# A minibinder against a Barstar domain protein from Pelistega

Target, a Barstar (barnase inhibitor) domain-containing protein: MAKKLTPKQEIEQGGELPKAWLNKQDELLNQLDEMGLAIFTIDCSKARNLSALLRAFAKGVDYPVFFGKDLDAFYDCLVETVAEQKAGCVLWVQELHSADPSLKADVAEIFLILNEVVKNAQEHKKIFAFVVEHAGKLSAPEPGVEPQKYAEAAE

Starting binder, 67 residues: SLREQGFTREERIAIYRRKHARYVKLISFQLDIIRAAGGEATEEQIDGLIELLEQFRGFLEEVRADQ

A model of the two together, with the target as the first chain:
Amino acid sequence: MAKKLTPKQEIEQGGELPKAWLNKQDELLNQLDEMGLAIFTIDCSKARNLSALLRAFAKGVDYPVFFGKDLDAFYDCLVETVAEQKAGCVLWVQELHSADPSLKADVAEIFLILNEVVKNAQEHKKIFAFVVEHAGKLSAPEPGVEPQKYAEAAE
Amino acid sequence: SLREQGFTREERIAIYRRKHARYVKLISFQLDIIRAAGGEATEEQIDGLIELLEQFRGFLEEVRADQ
Repeated sequence: MAKKLTPKQEIEQGGELPKAWLNKQDELLNQLDEMGLAIFTIDCSKARNLSALLRAFAKGVDYPVFFGKDLDAFYDCLVETVAEQKAGCVLWVQELHSADPSLKADVAEIFLILNEVVKNAQEHKKIFAFVVEHAGKLSAPEPGVEPQKYAEAAE
Repeated sequence: SLREQGFTREERIAIYRRKHARYVKLISFQLDIIRAAGGEATEEQIDGLIELLEQFRGFLEEVRADQ
């Protein structure tokens, strides 16, 4: 209770925002507008491998097309995106397949880099935050096969 | 725009220089991929370079409009 942050303070802190924001999009948009922060929508719904994940982020922030699994280019993409915003930005990440066992390591690497971008933004007195909407199941692996559910959430 | 966000001219120039350097790096990388394909570059690889060049043109127009 003593450490309850206001909405503004949660965003100023940067990094991953509480999932409660997923249900308060209008409030988030108003708060970001008041703070002069940009918001970018990252559509991960069709991203099933690392290369596709990196492209979904690049497309969402209007970053020049690049190919491959170049995590250094990904880091630079996000750092440059933040640098182009006077106060910083927030990523709204849609339908990330974070619970897909085949993507688990890749998603972990993406989050490590997102957190490095948070640190870089802080060093430059800018805000970088993100909120993540996790997808509930896999796409069908081939025609005529039912979509595969993710493994059960194990704590 | 950068100007509307309140960036100074010096800050905007620095941002444009970094973006320009990024485009040059990405274009050079894509050209290397196509060259390595030795005349067998895929349509996807060629279309990717075309898209990148169109994005670069748009960037240059943005810079010109801010002058």

The site centred on a target loop from Asp62 to Phe67, largely nonpolar, and a polar stretch from Glu80 to Lys86, where a helix gave way to another loop. The binder set its two helices against target Pro64 and Val65, while its N-terminal loop and part of helix 1 met the polar stretch. All structures were computed, and every effect reflects a prediction model's assessment of the interface, not a measurement.

## The binder's N-terminal loop and helix 1

The first candidate changed binder phenylalanine 7 to glutamine, glutamate 11 to aspartate and lysine 19 to arginine. Phe7 had rested on target Glu84, Gln85 and Lys86, while Glu11 and Lys19 had formed salt bridges with target Lys86 and Glu84, respectively. This variant was predicted to bind worse, so the starting sequence remained the working design. It could not be placed reliably on the target, leaving no contacts to explain the loss.

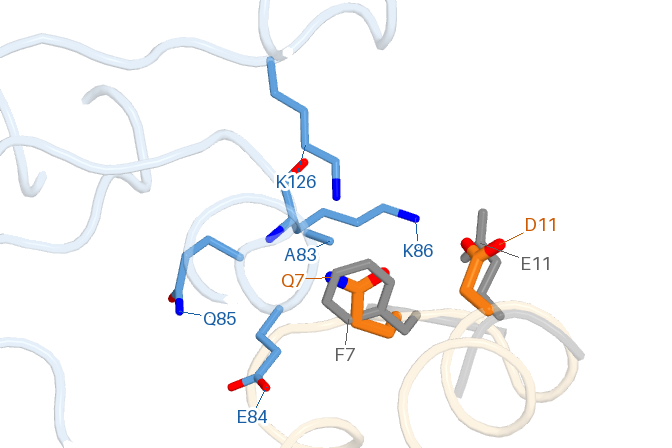
Phenylalanine 7 to glutamine and glutamate 11 to aspartate, overlaid on the earlier pose near target Glu84, Gln85 and Lys86, with old side chains gray, new ones orange and target residues blue. Here and below, any dashes link polar atoms that lie close in one sampled model; some don't hold up in repeat predictions, and the text doesn't count them.

Next came binder glutamine 5 to proline with glutamine 30 to glutamate. Gln5 had hydrogen-bonded to the target backbone at Glu84 and Lys86, and Gln30 had grazed target Phe67. The pair was expected to make a looser binder and was dropped. No dependable binding geometry emerged. Proline cannot supply glutamine's hydrogen bonds, though the new charge at position 30 could also have been responsible.

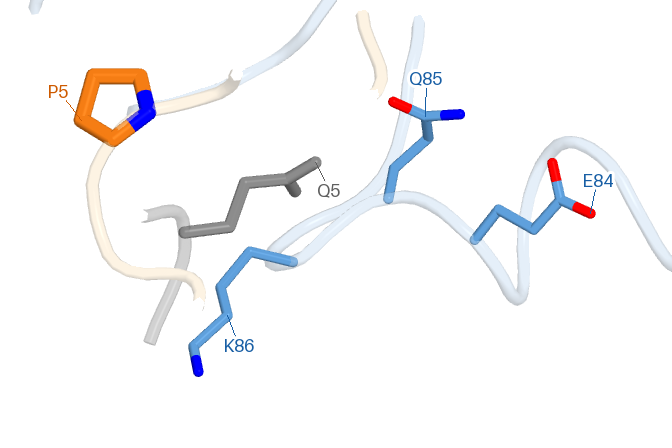
Glutamine 5 to proline, beside target Glu84, Gln85 and Lys86.

Binder lysine 19 to arginine was then tried alone, at the salt bridge with target Glu84. Predicted affinity stood above that of the working design, and the substitution was kept. Arg19 preserved the bridge and its packing, perhaps with better geometry from its broad guanidinium group. The first candidate's loss therefore probably involved position 7, position 11 or both.

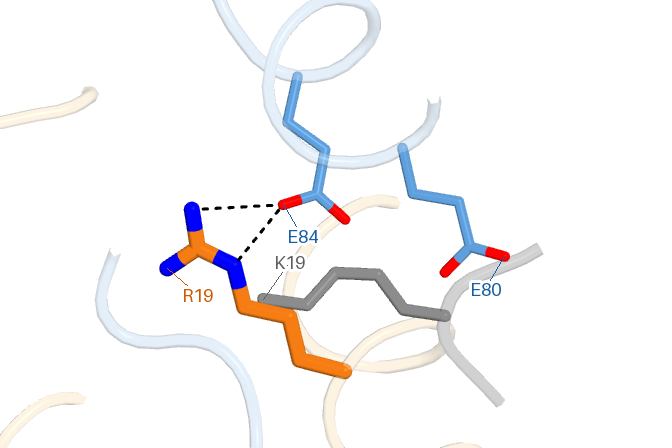
Lysine 19 to arginine, with target Glu80 and Glu84.

Binder arginine 22 to isoleucine replaced a residue that lay against target Tyr63 and paired with Glu80 and Glu84. The computed call was that binding went up, and Ile22 was carried forward. It packed against target Tyr63 and Glu80, while binder Arg18 took up a salt bridge with Glu80. A compact nonpolar side chain may have suited the aromatic ring, with a neighbour available to balance the charge.

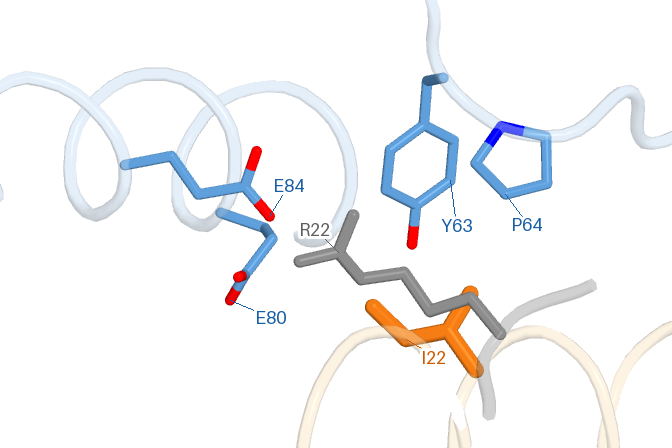
Arginine 22 to isoleucine, among target Tyr63, Pro64, Glu80 and Glu84.

Binder isoleucine 15 to phenylalanine came with leucine 26 to tyrosine. The old residues had contacted target Glu84 and Pro64, respectively. The modelled verdict was an improved binder, and both were kept. Tyr26 spread across target Pro64, Val65 and Phe66, whereas Phe15 only brushed Glu80 and Ala83. Wider coverage of the nonpolar loop was a plausible cause, although neither substitution was tested alone.

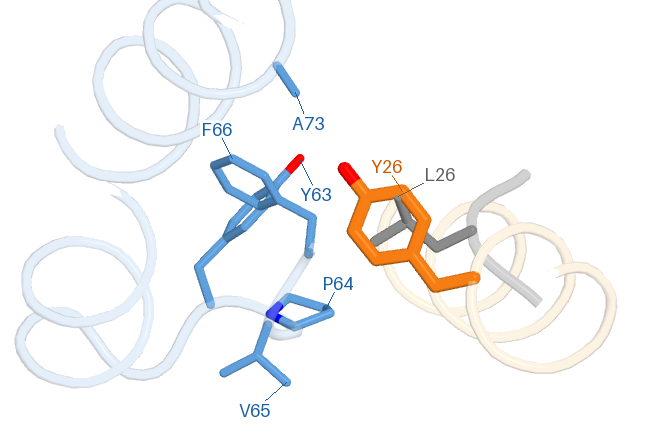
Leucine 26 to tyrosine, along target Tyr63 through Phe66.

Binder valine 24 to isoleucine altered a helix 1 position with no lasting target contact. The variant was predicted to bind about as well as the working design and was set aside. Ile24 also stayed clear of the target, which probably explained the indifference.

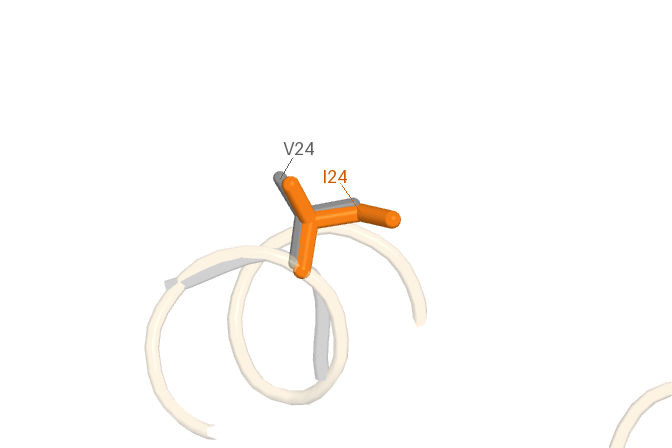
Valine 24 to isoleucine, with no target residue near enough to draw.

## Binder helix 2 and the N-terminal region

Binder glycine 48 to asparagine added a side chain where helix 2 had only skimmed target Phe67. The binder was expected to be neither tighter nor looser, so glycine stayed. Asn48 did reach the ring, but a polar amide may have gained little from a hydrophobic surface.

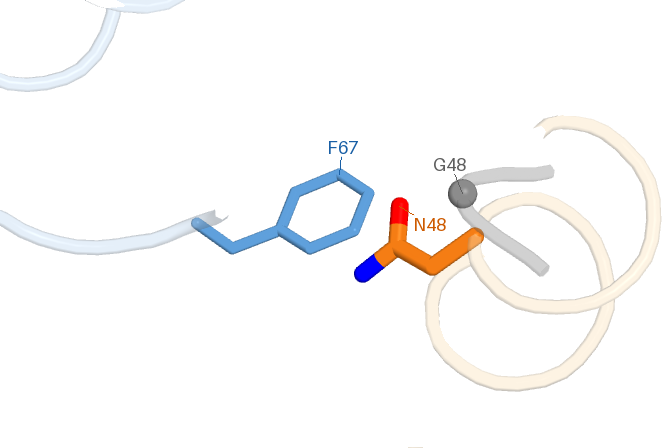
Glycine 48 to asparagine, next to target Phe67.

Another candidate combined binder leucine 2 to histidine, glutamine 5 to glutamate and glutamate 44 to glutamine. Leu2 had leaned on target Glu84, Gln5 had hydrogen-bonded along Glu84 to Lys86, and Glu44 had grazed Arg55. Computed affinity fell below that of the working design, and none was kept. His2 shifted to target Ala38, and Glu5 retained only a faint contact with Lys86. Glutamate lacks the amide's hydrogen-bond donor, which may have disturbed the loop's fit, though its share was not isolated.

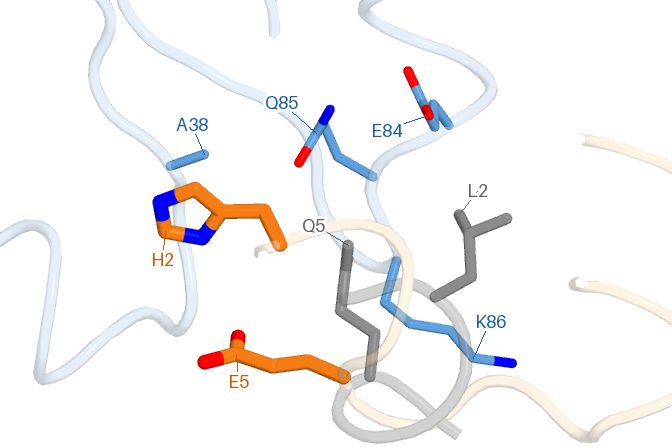
Glutamine 5 to glutamate and leucine 2 to histidine, with target Ala38 and Glu84 through Lys86.

Binder glutamate 51 to lysine reversed a charge that had paired with target Lys59, on a side chain resting against Val65. The prediction had binding down, and the substitution was discarded. Lys51 lost the salt bridge and scarcely reached Val65, plausibly because Lys59 repelled it.

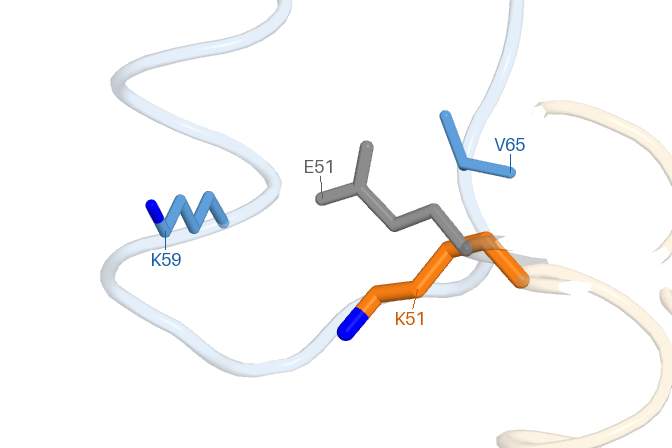
Glutamate 51 to lysine, near target Lys59 and Val65.

Binder valine 24 to isoleucine returned alongside glycine 48 to valine. Val24 had no stable partner, and Gly48 lay at the edge of target Phe67. The predicted verdict was an improved binder, and both entered the working design. Val48 fitted against target Arg55 and Phe67, and binder Glu44 and Gln45 also closed on that ring. Since Ile24 had been neutral alone and still made no contact, Val48 was the likely cause, offering a nonpolar surface that asparagine had lacked.

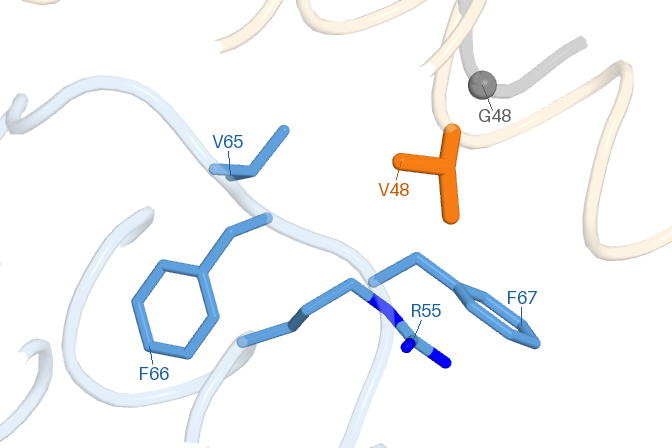
Glycine 48 to valine, with target Arg55 and Val65 through Phe67.

Binder arginine 3 to proline was paired with phenylalanine 15 to alanine. Arg3 had no regular partner, while Phe15 by now rested on target Glu84. The variant was modelled to bind worse and was dropped. Neither new residue engaged the target. Lost ring packing could explain this, as could a proline constraining the binder's loop.

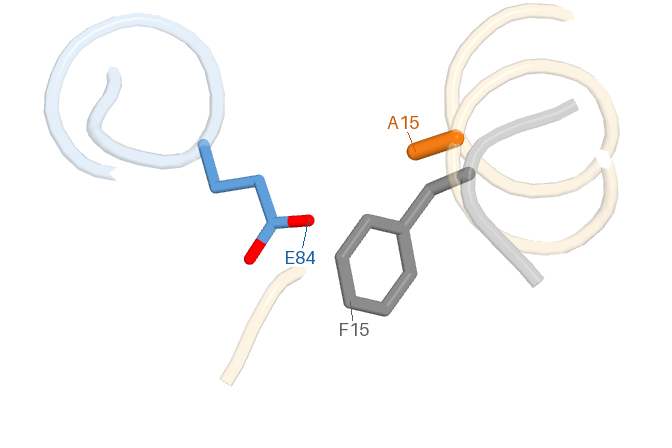
Phenylalanine 15 to alanine, opposite target Glu84.

The next candidate changed binder glutamine 5 to lysine, glutamate 51 to glutamine and leucine 52 to phenylalanine. On the target, Gln5 had bonded along Glu84 to Lys86, Glu51 had touched Lys59 and Val65, and Leu52 had covered Pro64 and Val65. The set was expected to make a far looser binder and was rejected. Lys5 kept only the bond to target Gln85, Gln51 disengaged, and Phe52 moved to target Phe66. Disrupting both parts of the site at once may explain the size of the loss.

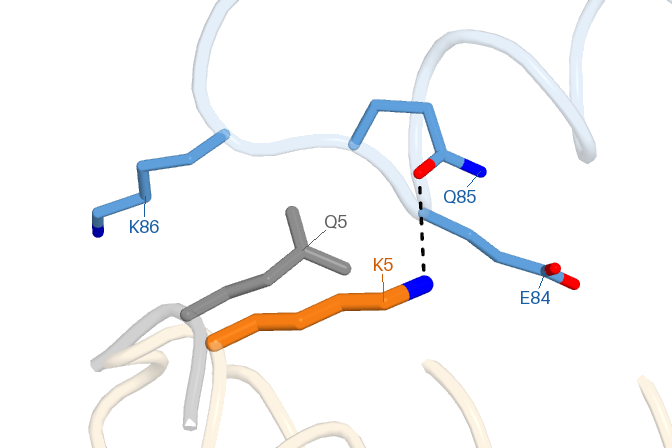
Glutamine 5 to lysine, beside target Glu84, Gln85 and Lys86.

## Along the target loop from Asp62 to Phe67

Binder isoleucine 33 to lysine changed a helix 1 residue in light contact with target Phe67. Predicted affinity stood below that of the working design, so isoleucine stayed. Lys33 actually made fuller contact with the ring, so the contacts alone did not explain the decline.

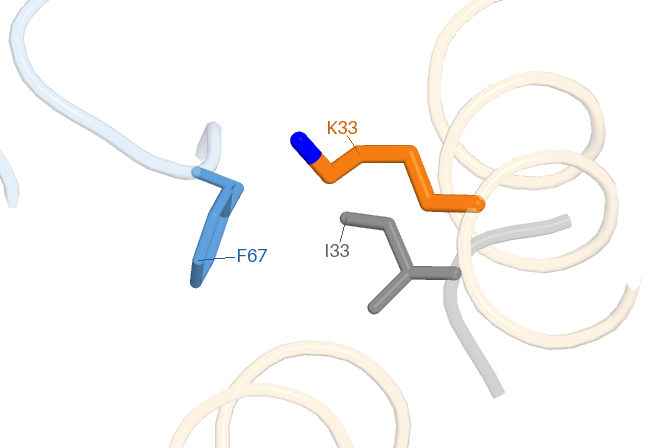
Isoleucine 33 to lysine, near target Phe67.

Binder isoleucine 33 to lysine was tried again with isoleucine 13 to leucine and glutamate 62 to arginine, the latter two at positions without lasting target contacts. Computed binding was essentially flat, and the set was not adopted. Leu13 and Lys33 stayed off the target, while binder Arg62 formed a salt bridge with target Asp62. That pairing may have offset a cost from the lysine.

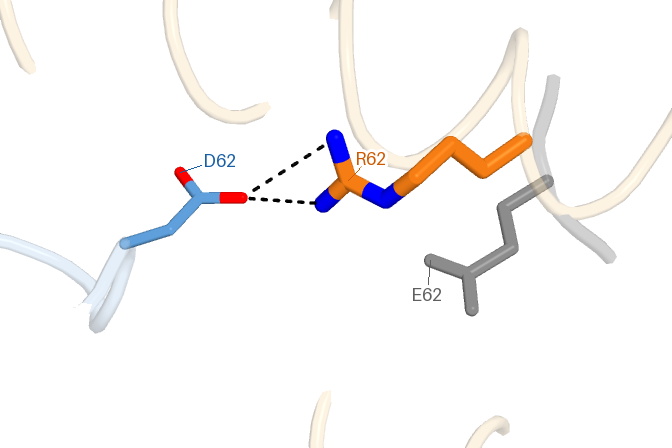
Binder glutamate 62 to arginine, facing target Asp62.

Binder glutamate 62 to arginine then joined glutamine 30 to leucine and glutamate 51 to leucine. Glu62 had been unpartnered, Gln30 had brushed target Phe67, and Glu51 had lain against target Lys59 and Val65. The modelled verdict was an improved binder, and all three were kept. Leu30 settled onto Phe67, Leu51 held both earlier contacts, and Arg62 again paired with target Asp62. Hydrophobic packing and charge matching could each have contributed, and position 51 apparently did not require an acid.

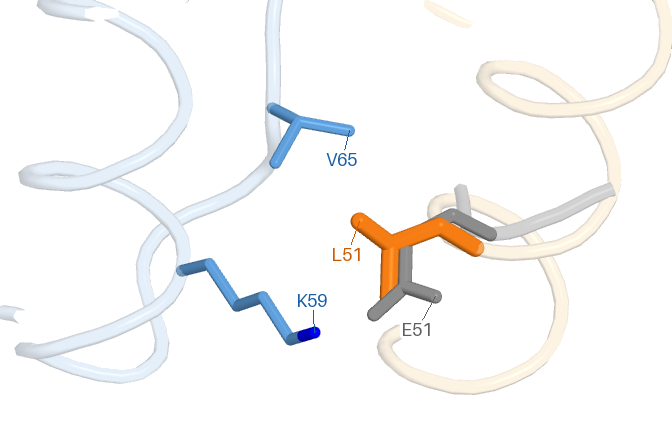
Glutamate 51 to leucine, against target Lys59 and Val65.

Binder phenylalanine 15 to leucine came with leucine 52 to isoleucine. Phe15 had contacted target Glu84, and Leu52 target Pro64 and Val65. The variant was predicted to bind worse and was set aside. Both new residues kept those partners, although binder Tyr26 traded target Val65 for Tyr63. The contacts gave no clear explanation, but side-chain shape may have mattered.

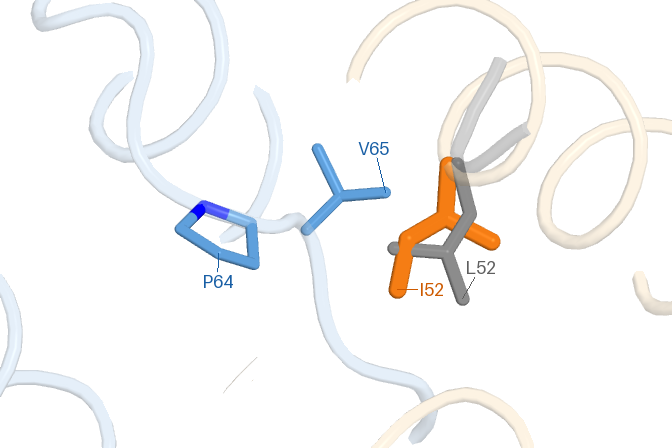
Leucine 52 to isoleucine, over target Pro64 and Val65.

Binder glutamine 55 to asparagine shortened a side chain that lay on target Pro64 and hydrogen-bonded to the backbone of Tyr63 and Val65. This was expected to make a far looser binder, and glutamine was retained. Asn55 only grazed Tyr63 and Val65. With one methylene fewer, the same amide probably could not reach its backbone partners.

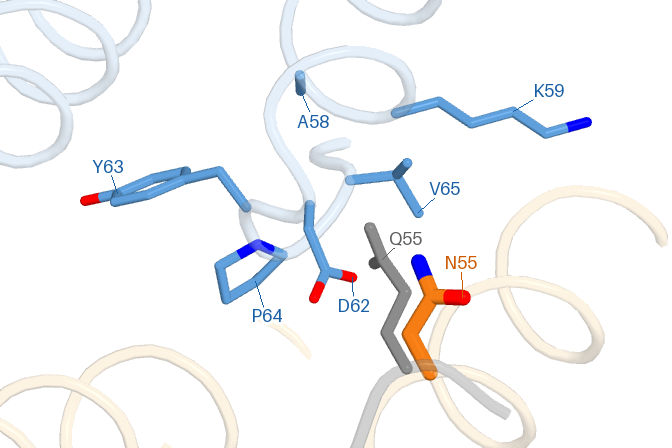
Glutamine 55 to asparagine, with target Ala58, Lys59 and Asp62 through Val65.

## The whole interface

The best design overall was the working design that gained Leu30, Leu51 and Arg62: SLREQGFTREERIAFYRRRHAIYIKYISFLLDIIRAAGGEATEEQIDVLILLLEQFRGFLERVRADQ

It also carried Phe15, Arg19, Ile22, Ile24, Tyr26 and Val48. Its interface was modelled with confidence, and its predicted binding was far better than that of the starting design.

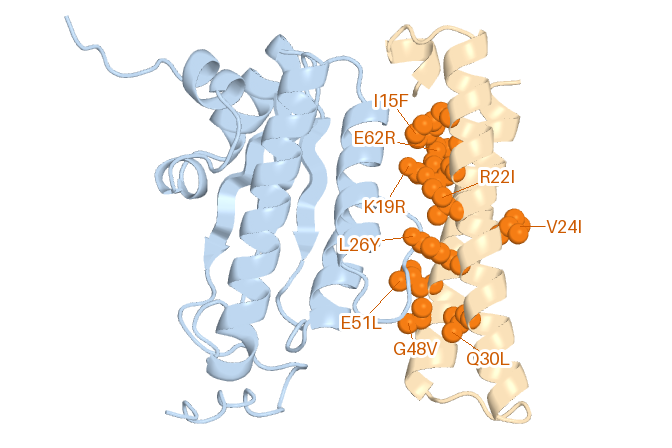
The final complex, with the target pale blue, the binder pale orange and side chains that differ from the start as orange spheres.

The predictions favored a binder that covers the target's Tyr63 to Phe67 loop with nonpolar and aromatic side chains: Ile22, Tyr23, Tyr26 and Leu52 around target Pro64, Leu51 on Val65, and Leu30 and Val48 on Phe67. Within that cover, they favored the full reach of glutamine at binder position 55 for bonding to the target backbone. At the edges, the preferred design matched binder Arg18, Arg19 and Arg62 to target Glu80, Glu84 and Asp62, and held target Glu84 to Lys86 with Gln5, Phe7 and Phe15.

They disfavored a shorter amide at binder position 55 and lysine at 33 or 51. With less certainty, because those substitutions came in groups, they also argued against replacing binder Gln5, Phe7, Phe15 or Leu52.